# Nanobody side chains against a death-on-curing family toxin

The target is a type II toxin-antitoxin system death-on-curing family toxin from Micromonospora endophytica.

Target sequence: MAKVRDAGILVAAATRPHAHLVGRAVYPTALDKAAALLHGLMMWRPLDLWNAGLAWAAMRVFLSRSGLTFSMPAKERMALTDALTSGEVNSVEELAVRLSPYLEMSS

Starting nanobody, numbered sequentially along the chain: QVQLVETGGGLVQPGGSLRLSCTASGFTFSLYNMTWYRQAPGKQRELVAVISSTGKFTNYTDSVRGRFTISRDNTKNMVYLQMNSLKPEDTAVYYCNVHLSNSWGQGTQVTVSS

Computed backbone of the complex, before any changes:
Amino acid sequence: MAKVRDAGILVAAATRPHAHLVGRAVYPTALDKAAALLHGLMMWRPLDLWNAGLAWAAMRVFLSRSGLTFSMPAKERMALTDALTSGEVNSVEELAVRLSPYLEMSS
Amino acid sequence: QVQLVETGGGLVQPGGSLRLSCTASGFTFSLYNMTWYRQAPGKQRELVAVISSTGKFTNYTDSVRGRFTISRDNTKNMVYLQMNSLKPEDTAVYYCNVHLSNSWGQGTQVTVSS
């Protein structure tokens, strides 16, 4: 069973999507918020292990509650995880570009 | 309501160029990533290019990388697709879209033939 490595990081990652700066949402759309959640959980590693699994699962739940479905195939999710952990993709905005084609509104 | 109007298609010889335009309305354009898709007769609609809300990041399907360039003008609510070195396999109806709704424009036909 994975253990919480740092509860402060877990809380920070969970609250990141709703960050505001000078009264403006830092992540204004559901896609931007989902990308911020995925990125934080994956890169800040609040658990001792299984952080990538947590990150993808949490983002999928977040999108579902936002009225969106997410259909990225497992092979592409693995490739994107590798791009994130290697630093090839290193911003929330770039991550959102990579996720965008696989989102659809729930009917 | 979301409205998307594609223009700029036409008939062009292999190796030629075209620039497609998309006018968007009915949503706060500058907040959203925008995508170009294409659909050839008898085929499924496929992703061509995507651009981030600020225009800072782009991505392309492998078959067009290096030949096509997506761009946007947030002051005019427009997305563009510059298509260079066109090939017969690029022949399709091209659509722009935002993943807010299932609203699609009529698209613009691109035909590449000798």

Nothing here was measured in a lab: all structures and effects on binding were predicted by computation.

## The CDR loops and the helix carrying target E93

Design 1 applied T54H+S101Y to the starting nanobody, the first parent. T54, in CDR2, lay against target E93 and hydrogen-bonded to it, backbone included, while S101 in CDR3 had no stable contact. Predicted affinity fell sharply. H54 only grazed E93, and Y101 only grazed target M105. Losing the hydrogen bonds to the glutamate may have contributed, but the effects of the two swaps could not be separated.

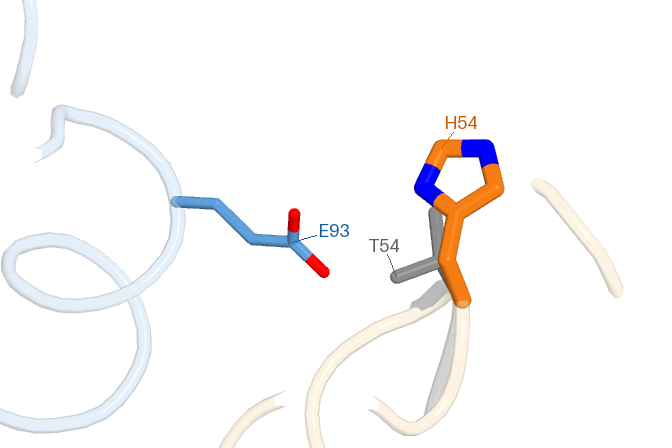
T54H beside target E93, with the old side chain in gray, the new one in orange and target residues in blue. Here and below, any dashes link polar atoms that lie close in one sampled model; only those that persist from model to model count as bonds in the text.

Design 2 tried F57Y in CDR2, where the phenylalanine rested on target E93, E94 and V97. Predicted affinity was essentially unchanged, and the swap was not kept. Tyrosine covered the same residues, and its added hydroxyl formed no hydrogen bond to the target, so the two rings probably did the same job.

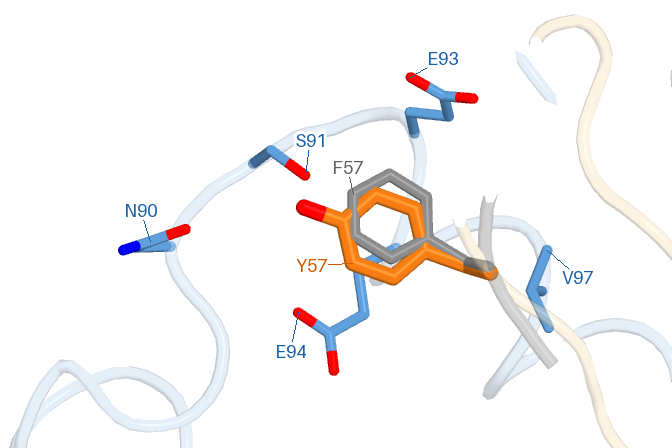
F57Y with target N90, S91, E93, E94 and V97.

Design 3 combined N33Y+F57Y. N33, in CDR1, barely reached target L31 and A96, and F57 lay on the helix as before. The result was a predicted gain, making this the new parent. Y33 settled against target L31, D32, A96 and V97 and hydrogen-bonded to D32, while Y57 now hydrogen-bonded to target S91. Since F57Y alone had been neutral, N33Y was the likely driver, perhaps helped by Y57. Tyrosine can cover nonpolar side chains with its ring while offering a hydroxyl to an aspartate.

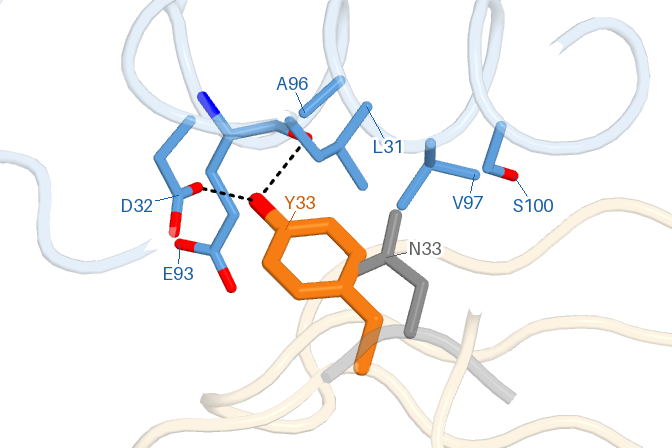
N33Y among target L31, D32, E93, A96, V97 and S100.

In design 4 the swaps were L31K+Y57R. The binder's L31 skimmed target P28 and T29, and Y57 had its helix contacts and its bond to target S91. Predicted affinity dropped steeply. The complex could not be modelled with confidence, leaving no new contacts to interpret. Arginine might seem a natural partner for target E93 and E94, but that pairing of charges gave no evident benefit in this combination.

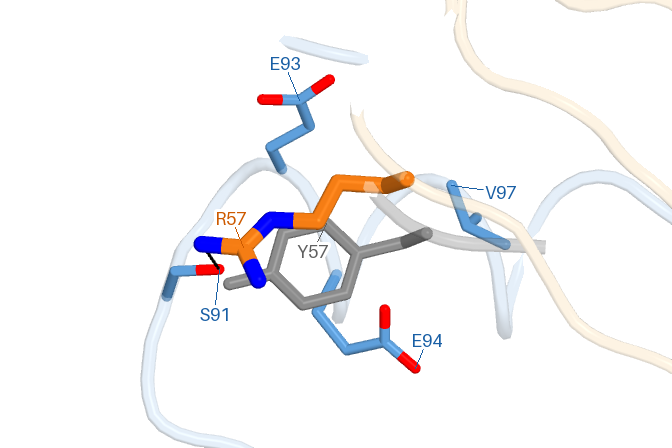
Y57R with target S91, E93, E94 and V97.

## CDR3, the target strands and the neighboring loops

Design 5 made the single swap L100W. This CDR3 leucine nestled against L68, L103 and E104 in the target's strands. Predicted affinity decreased. The tryptophan lay against target M105 instead, and binder H99 lost its hydrogen bond to the backbone of target S100. New contacts from binder L31 to target P28 and from H99 to target L31 did not compensate. The indole was probably too bulky for the leucine's place.

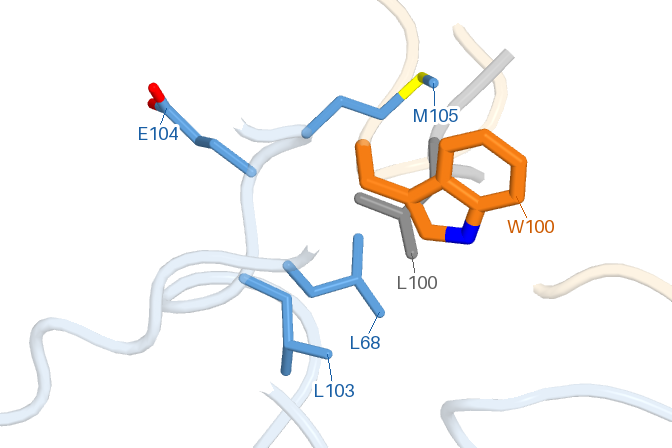
L100W near target L68, L103, E104 and M105.

Y33F+G55A came next, as design 6. Y33 covered target L31, D32, A96 and V97 and hydrogen-bonded to D32, whereas G55 in CDR2 just brushed target E93. The predicted loss was large. F33 kept the nonpolar contacts and reached E93 but let go of D32, and A55 still only brushed E93. Binder N59 and H99 picked up contacts, but framework L47 left target P101 and H99 lost its bond to the target backbone. The missing hydroxyl, a CDR2 loop strained by alanine, or both could have been responsible.

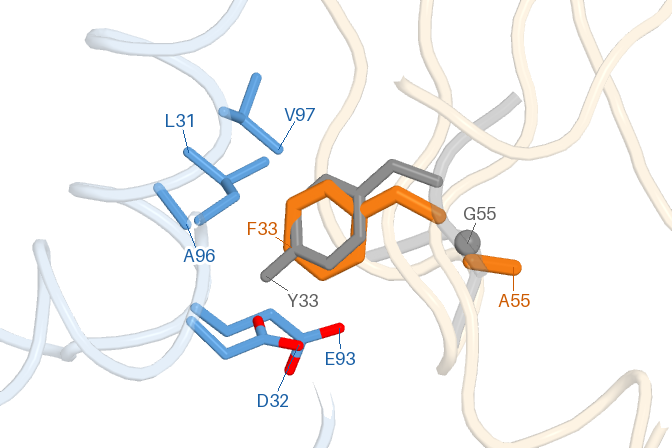
Y33F+G55A with target L31, D32, E93, A96 and V97.

Design 7 tested S52T, at a CDR2 serine that touched and hydrogen-bonded to target E93. Predicted affinity was lower than the parent's. Threonine preserved the bond and also reached target V97, but binder Y33 lost its own contact with that valine. The extra methyl seems to have competed for space that the tyrosine used better.

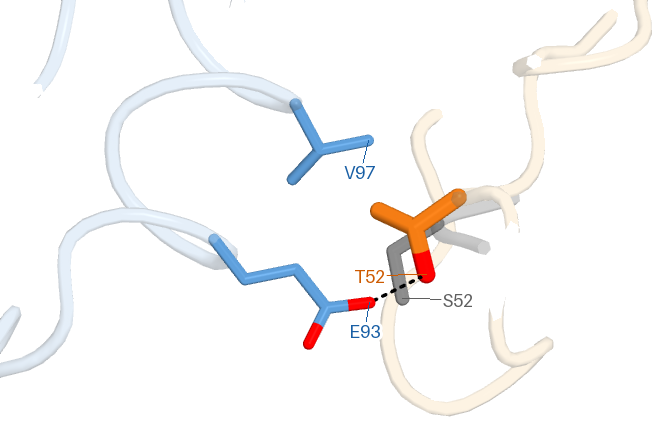
S52T beside target E93 and V97.

Design 8 carried H99Y. The CDR3 histidine sat against target S100 and L103 and hydrogen-bonded to the backbone of S100. This swap brought a predicted loss. Tyrosine kept the bond and the S100 contact and reached target L31, but neither it nor binder L100 now rested on target L103. The larger ring may have eased CDR3 away from the strand.

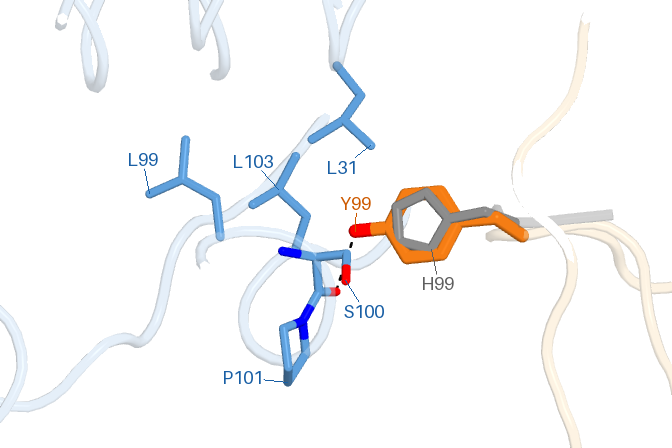
H99Y with target L31, L99, S100, P101 and L103.

## CDR2 and the contacts on either side

In design 9, S53L replaced a serine that only lightly touched target E93. Predicted affinity fell. The leucine reached target P28, while binder Y32 lost its contact with target T29. A bulky side chain here plausibly disturbed the way neighboring CDR1 met that target loop.

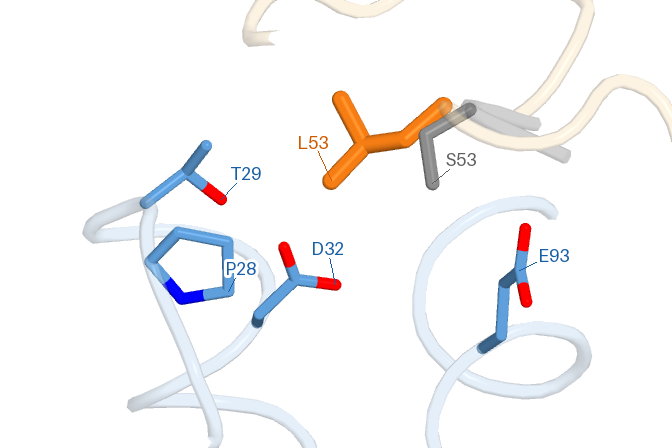
S53L near target P28, T29, D32 and E93.

Design 10 paired S53P+Y57G. S53 was marginal to the interface, while Y57 spanned target E93, E94 and V97 and bonded to S91. Predicted affinity was far lower. P53 made no lasting contact, and G57 hardly reached the helix. Binder T54 lost its packing and backbone hydrogen bond with E93, and Y32 left target T29, although binder V50 and N59 gained contacts with V97. Removing the ring and introducing a rigid proline could each have unsettled the loop.

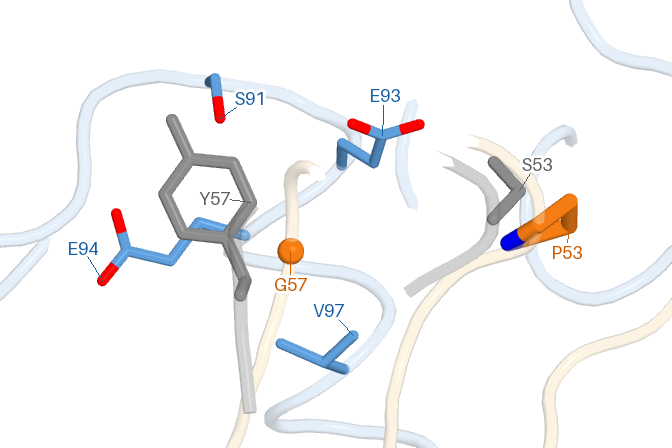
S53P+Y57G with target S91, E93, E94 and V97.

Design 11 introduced T54Y+N59Y. T54 was hydrogen-bonded to target E93, and N59, also in CDR2, lay just within reach of target V97, R98 and P101. Predicted affinity stayed about level, and the parent was retained. Y54 gave up the bonds and merely skimmed E93, while Y59 rested on P101. A gain at 59 may have offset a loss at 54, or the threonine's bonds may have mattered less than they appeared to. Either way, T54 was not indispensable in this combination.

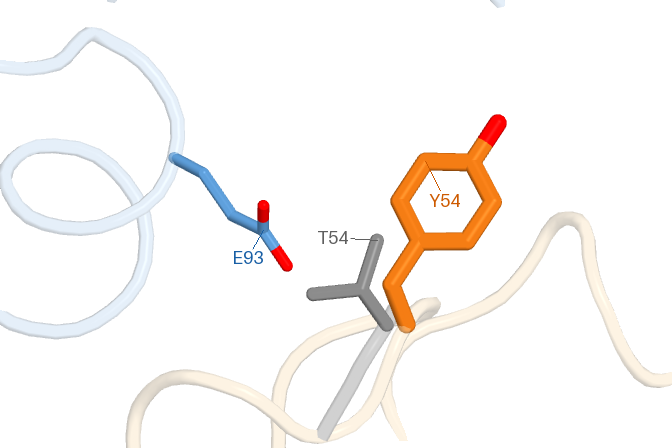
T54Y beside target E93.

For design 12, the swaps were T54M+L100A, at the threonine bonded to target E93 and the leucine lying on target L68, L103 and E104. A large predicted loss followed. No reliable binding arrangement emerged, so any explanation is tentative. Methionine lacks threonine's hydroxyl and alanine has little of leucine's reach, so two separate parts of the interface may have loosened together.

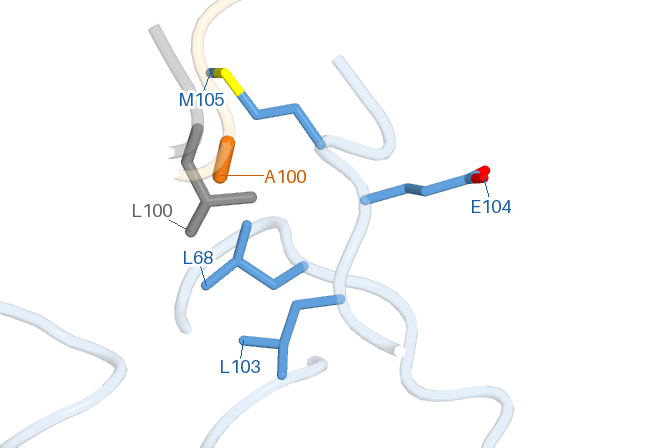
L100A with target L68, L103, E104 and M105.

## CDR1 and the surface around target P28 and D32

Design 13 made the swap L31I, where the binder's leucine had only glancing contact with target P28 and T29. Predicted affinity rose, and this design became the parent. Isoleucine sat properly against P28. The two side chains are the same size, so the likely advantage was shape: branching nearer the backbone may have put nonpolar surface where the proline ring could meet it.

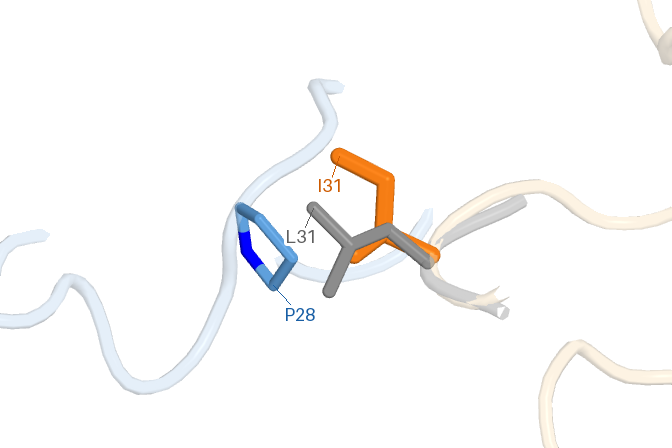
Binder swap L31I beside target P28.

Design 14, Y33N+Y57F, restored two starting residues. Y33 had been contacting target L31, D32, A96 and V97, and Y57 target E93, E94 and V97, with hydrogen bonds to D32 and S91 respectively. Predicted affinity decreased. N33 barely reached its neighbors, and F57 kept the helix contacts without the S91 bond. Binder V50 gained a contact with target S100, evidently too little to compensate. This mirrored design 3 and supported the value of the tyrosine pair alongside I31.

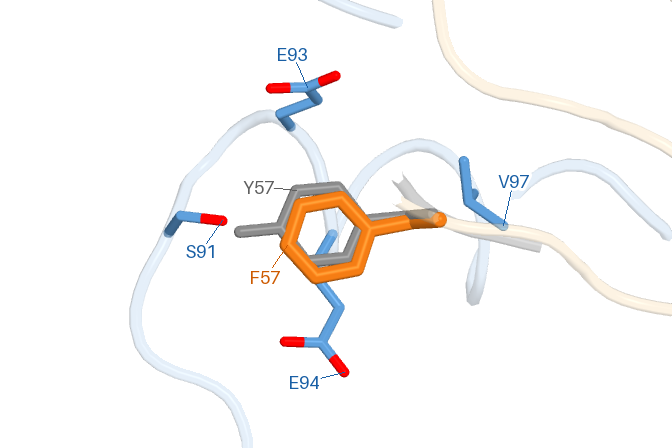
Y57F with target S91, E93, E94 and V97.

Design 15 changed adjacent CDR1 residues with Y32I+Y33H. Binder Y32 leaned on target T29, and Y33 bridged target L31 and D32 to A96 and V97. Predicted affinity fell a long way. I32 scarcely touched T29. H33 still hydrogen-bonded to D32 and met target L31 and A96, but no longer packed against D32 or V97. The hydrogen bond was thus not enough to rescue this pair, and the smaller ring may have left a gap, though Y32I could share the blame.

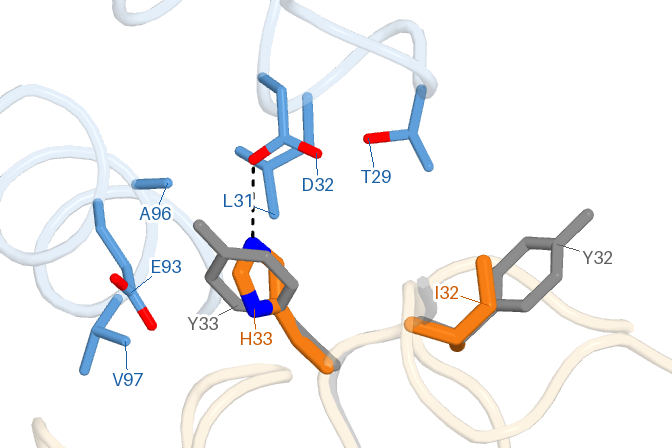
Y32I+Y33H with target T29, L31, D32, E93, A96 and V97.

## The CDR2 turn and the residues facing target V97

Design 16 tested G55I alone, at the glycine that just brushed target E93. The swap caused a large predicted loss. Isoleucine made no persistent contact with the target, so the contacts offered little explanation. Glycine can adopt backbone angles that are costly for other residues, especially branched ones, and the CDR2 turn may have depended on that freedom.

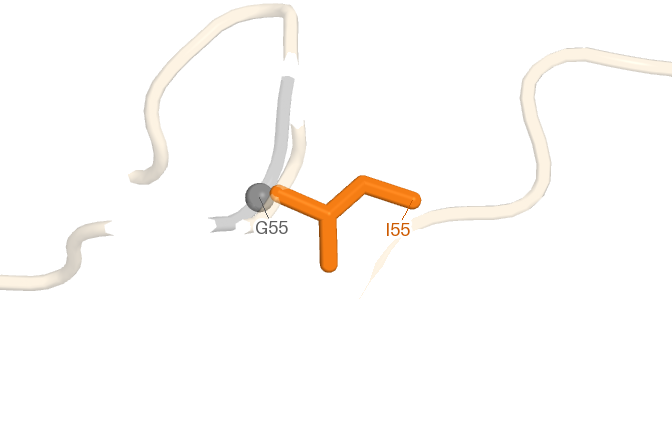
G55I, with no target residue close enough to be drawn.

Design 17 combined V50I+G55A in CDR2. V50 had faint contact with target S100, as G55 did with target E93. Predicted affinity was lower. I50 came near target V97 as well as S100 without fitting snugly against either, and A55 remained peripheral. Those small differences did not explain the loss. It was consistent with a preference for glycine at 55, though V50I was never tested alone.

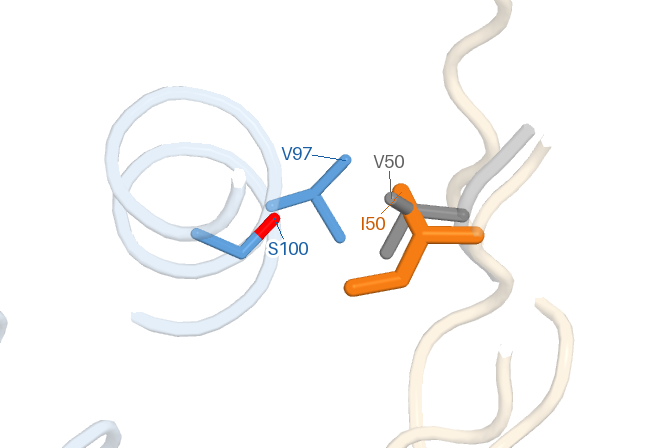
V50I near target V97 and S100.

In design 18 the swaps were Y32H+N59I. Binder Y32 rested on target T29, and N59 hovered at the edge of target V97, R98 and P101. Predicted affinity increased, and both swaps were carried into the new parent. H32 kept only a light touch on T29, while I59 fitted against V97, R98 and P101. A nonpolar side chain suits valine, proline and the hydrocarbon stem of arginine. That made N59I the more plausible contributor, although neither swap was isolated.

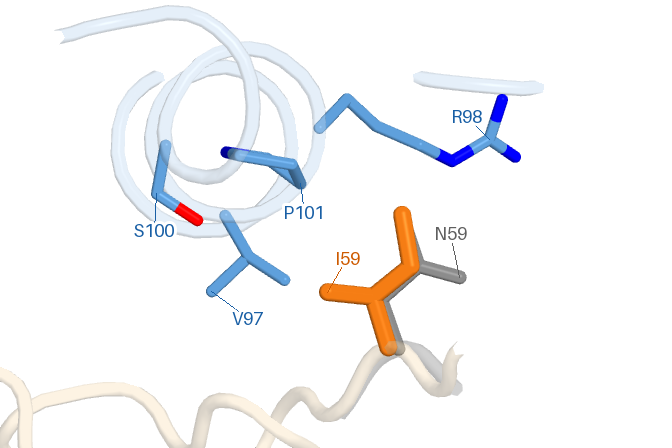
N59I with target V97, R98, S100 and P101.

Design 19 tried I31T+Y57L. I31 sat against target P28, and Y57 covered target E93, E94 and V97 while bonding to S91. Predicted affinity fell sharply. T31 still met P28, but L57 lost S91 and V97. Elsewhere in the binder, Y33 no longer packed against target D32, T54 lost its backbone bond to target E93, and I59 slipped off target P101. This spread suggested that the ring at 57 helped seat its neighbors, though the more polar residue at 31 may also have had a cost.

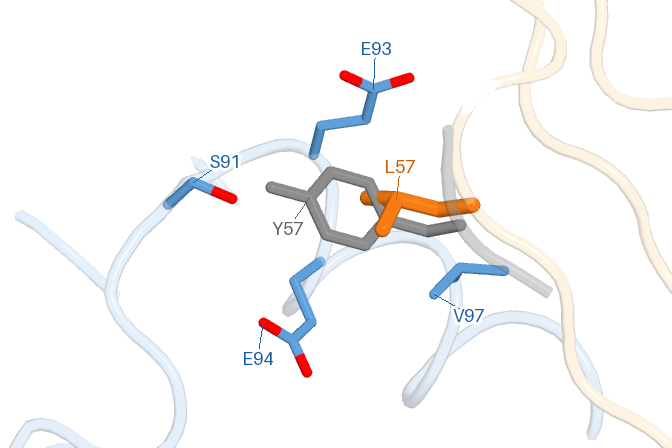
Y57L with target S91, E93, E94 and V97.

## The whole interface

The best design overall was design 18, carrying L31I+Y32H+N33Y+F57Y+N59I. Its predicted affinity was much higher than the starting nanobody's, and its interface was modelled with confidence.

Final sequence: QVQLVETGGGLVQPGGSLRLSCTASGFTFSIHYMTWYRQAPGKQRELVAVISSTGKYTIYTDSVRGRFTISRDNTKNMVYLQMNSLKPEDTAVYYCNVHLSNSWGQGTQVTVSS

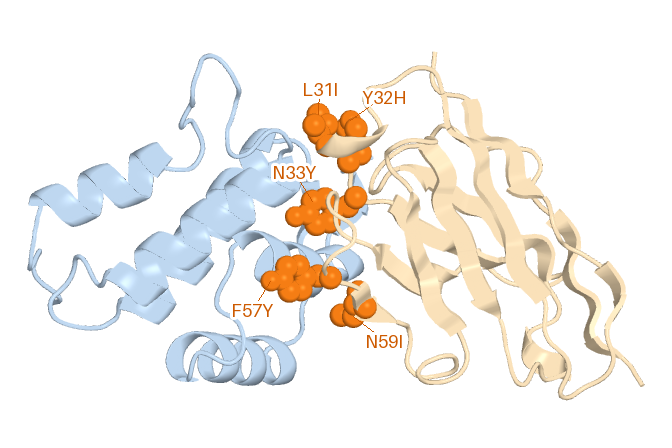
The final complex, with the target in pale blue, the binder in pale orange and side chains that differ from the start as orange spheres.

The predictions favored a binder that closely covered the target helix running from E93 to P101. Tyrosine at binder position 33 combined nonpolar contact with target L31, A96 and V97 with a hydrogen bond to D32. Position 57 suited an aromatic ring over target E93, E94 and V97, with tyrosine able to reach S91. Small hydroxyl side chains at 52 and 54 engaged target E93, although the case for T54 was less firm.

Around that center, the predictions favored moderately sized nonpolar side chains: I31 against target P28, L100 against target L68, L103 and E104, and probably I59 against target V97, R98 and P101. Binder H99 bonded to the backbone of target S100, and framework L47 also met P101.

The swaps to avoid, by these predictions, were added bulk at binder positions 52, 53, 99 and 100 and replacement of G55. Every design that removed Y33 or the ring at 57 also showed a predicted loss, though always alongside another swap. A new contact was a poor guide when it displaced an existing one, and the predictions favored filling loose spots while leaving the neighbors in place.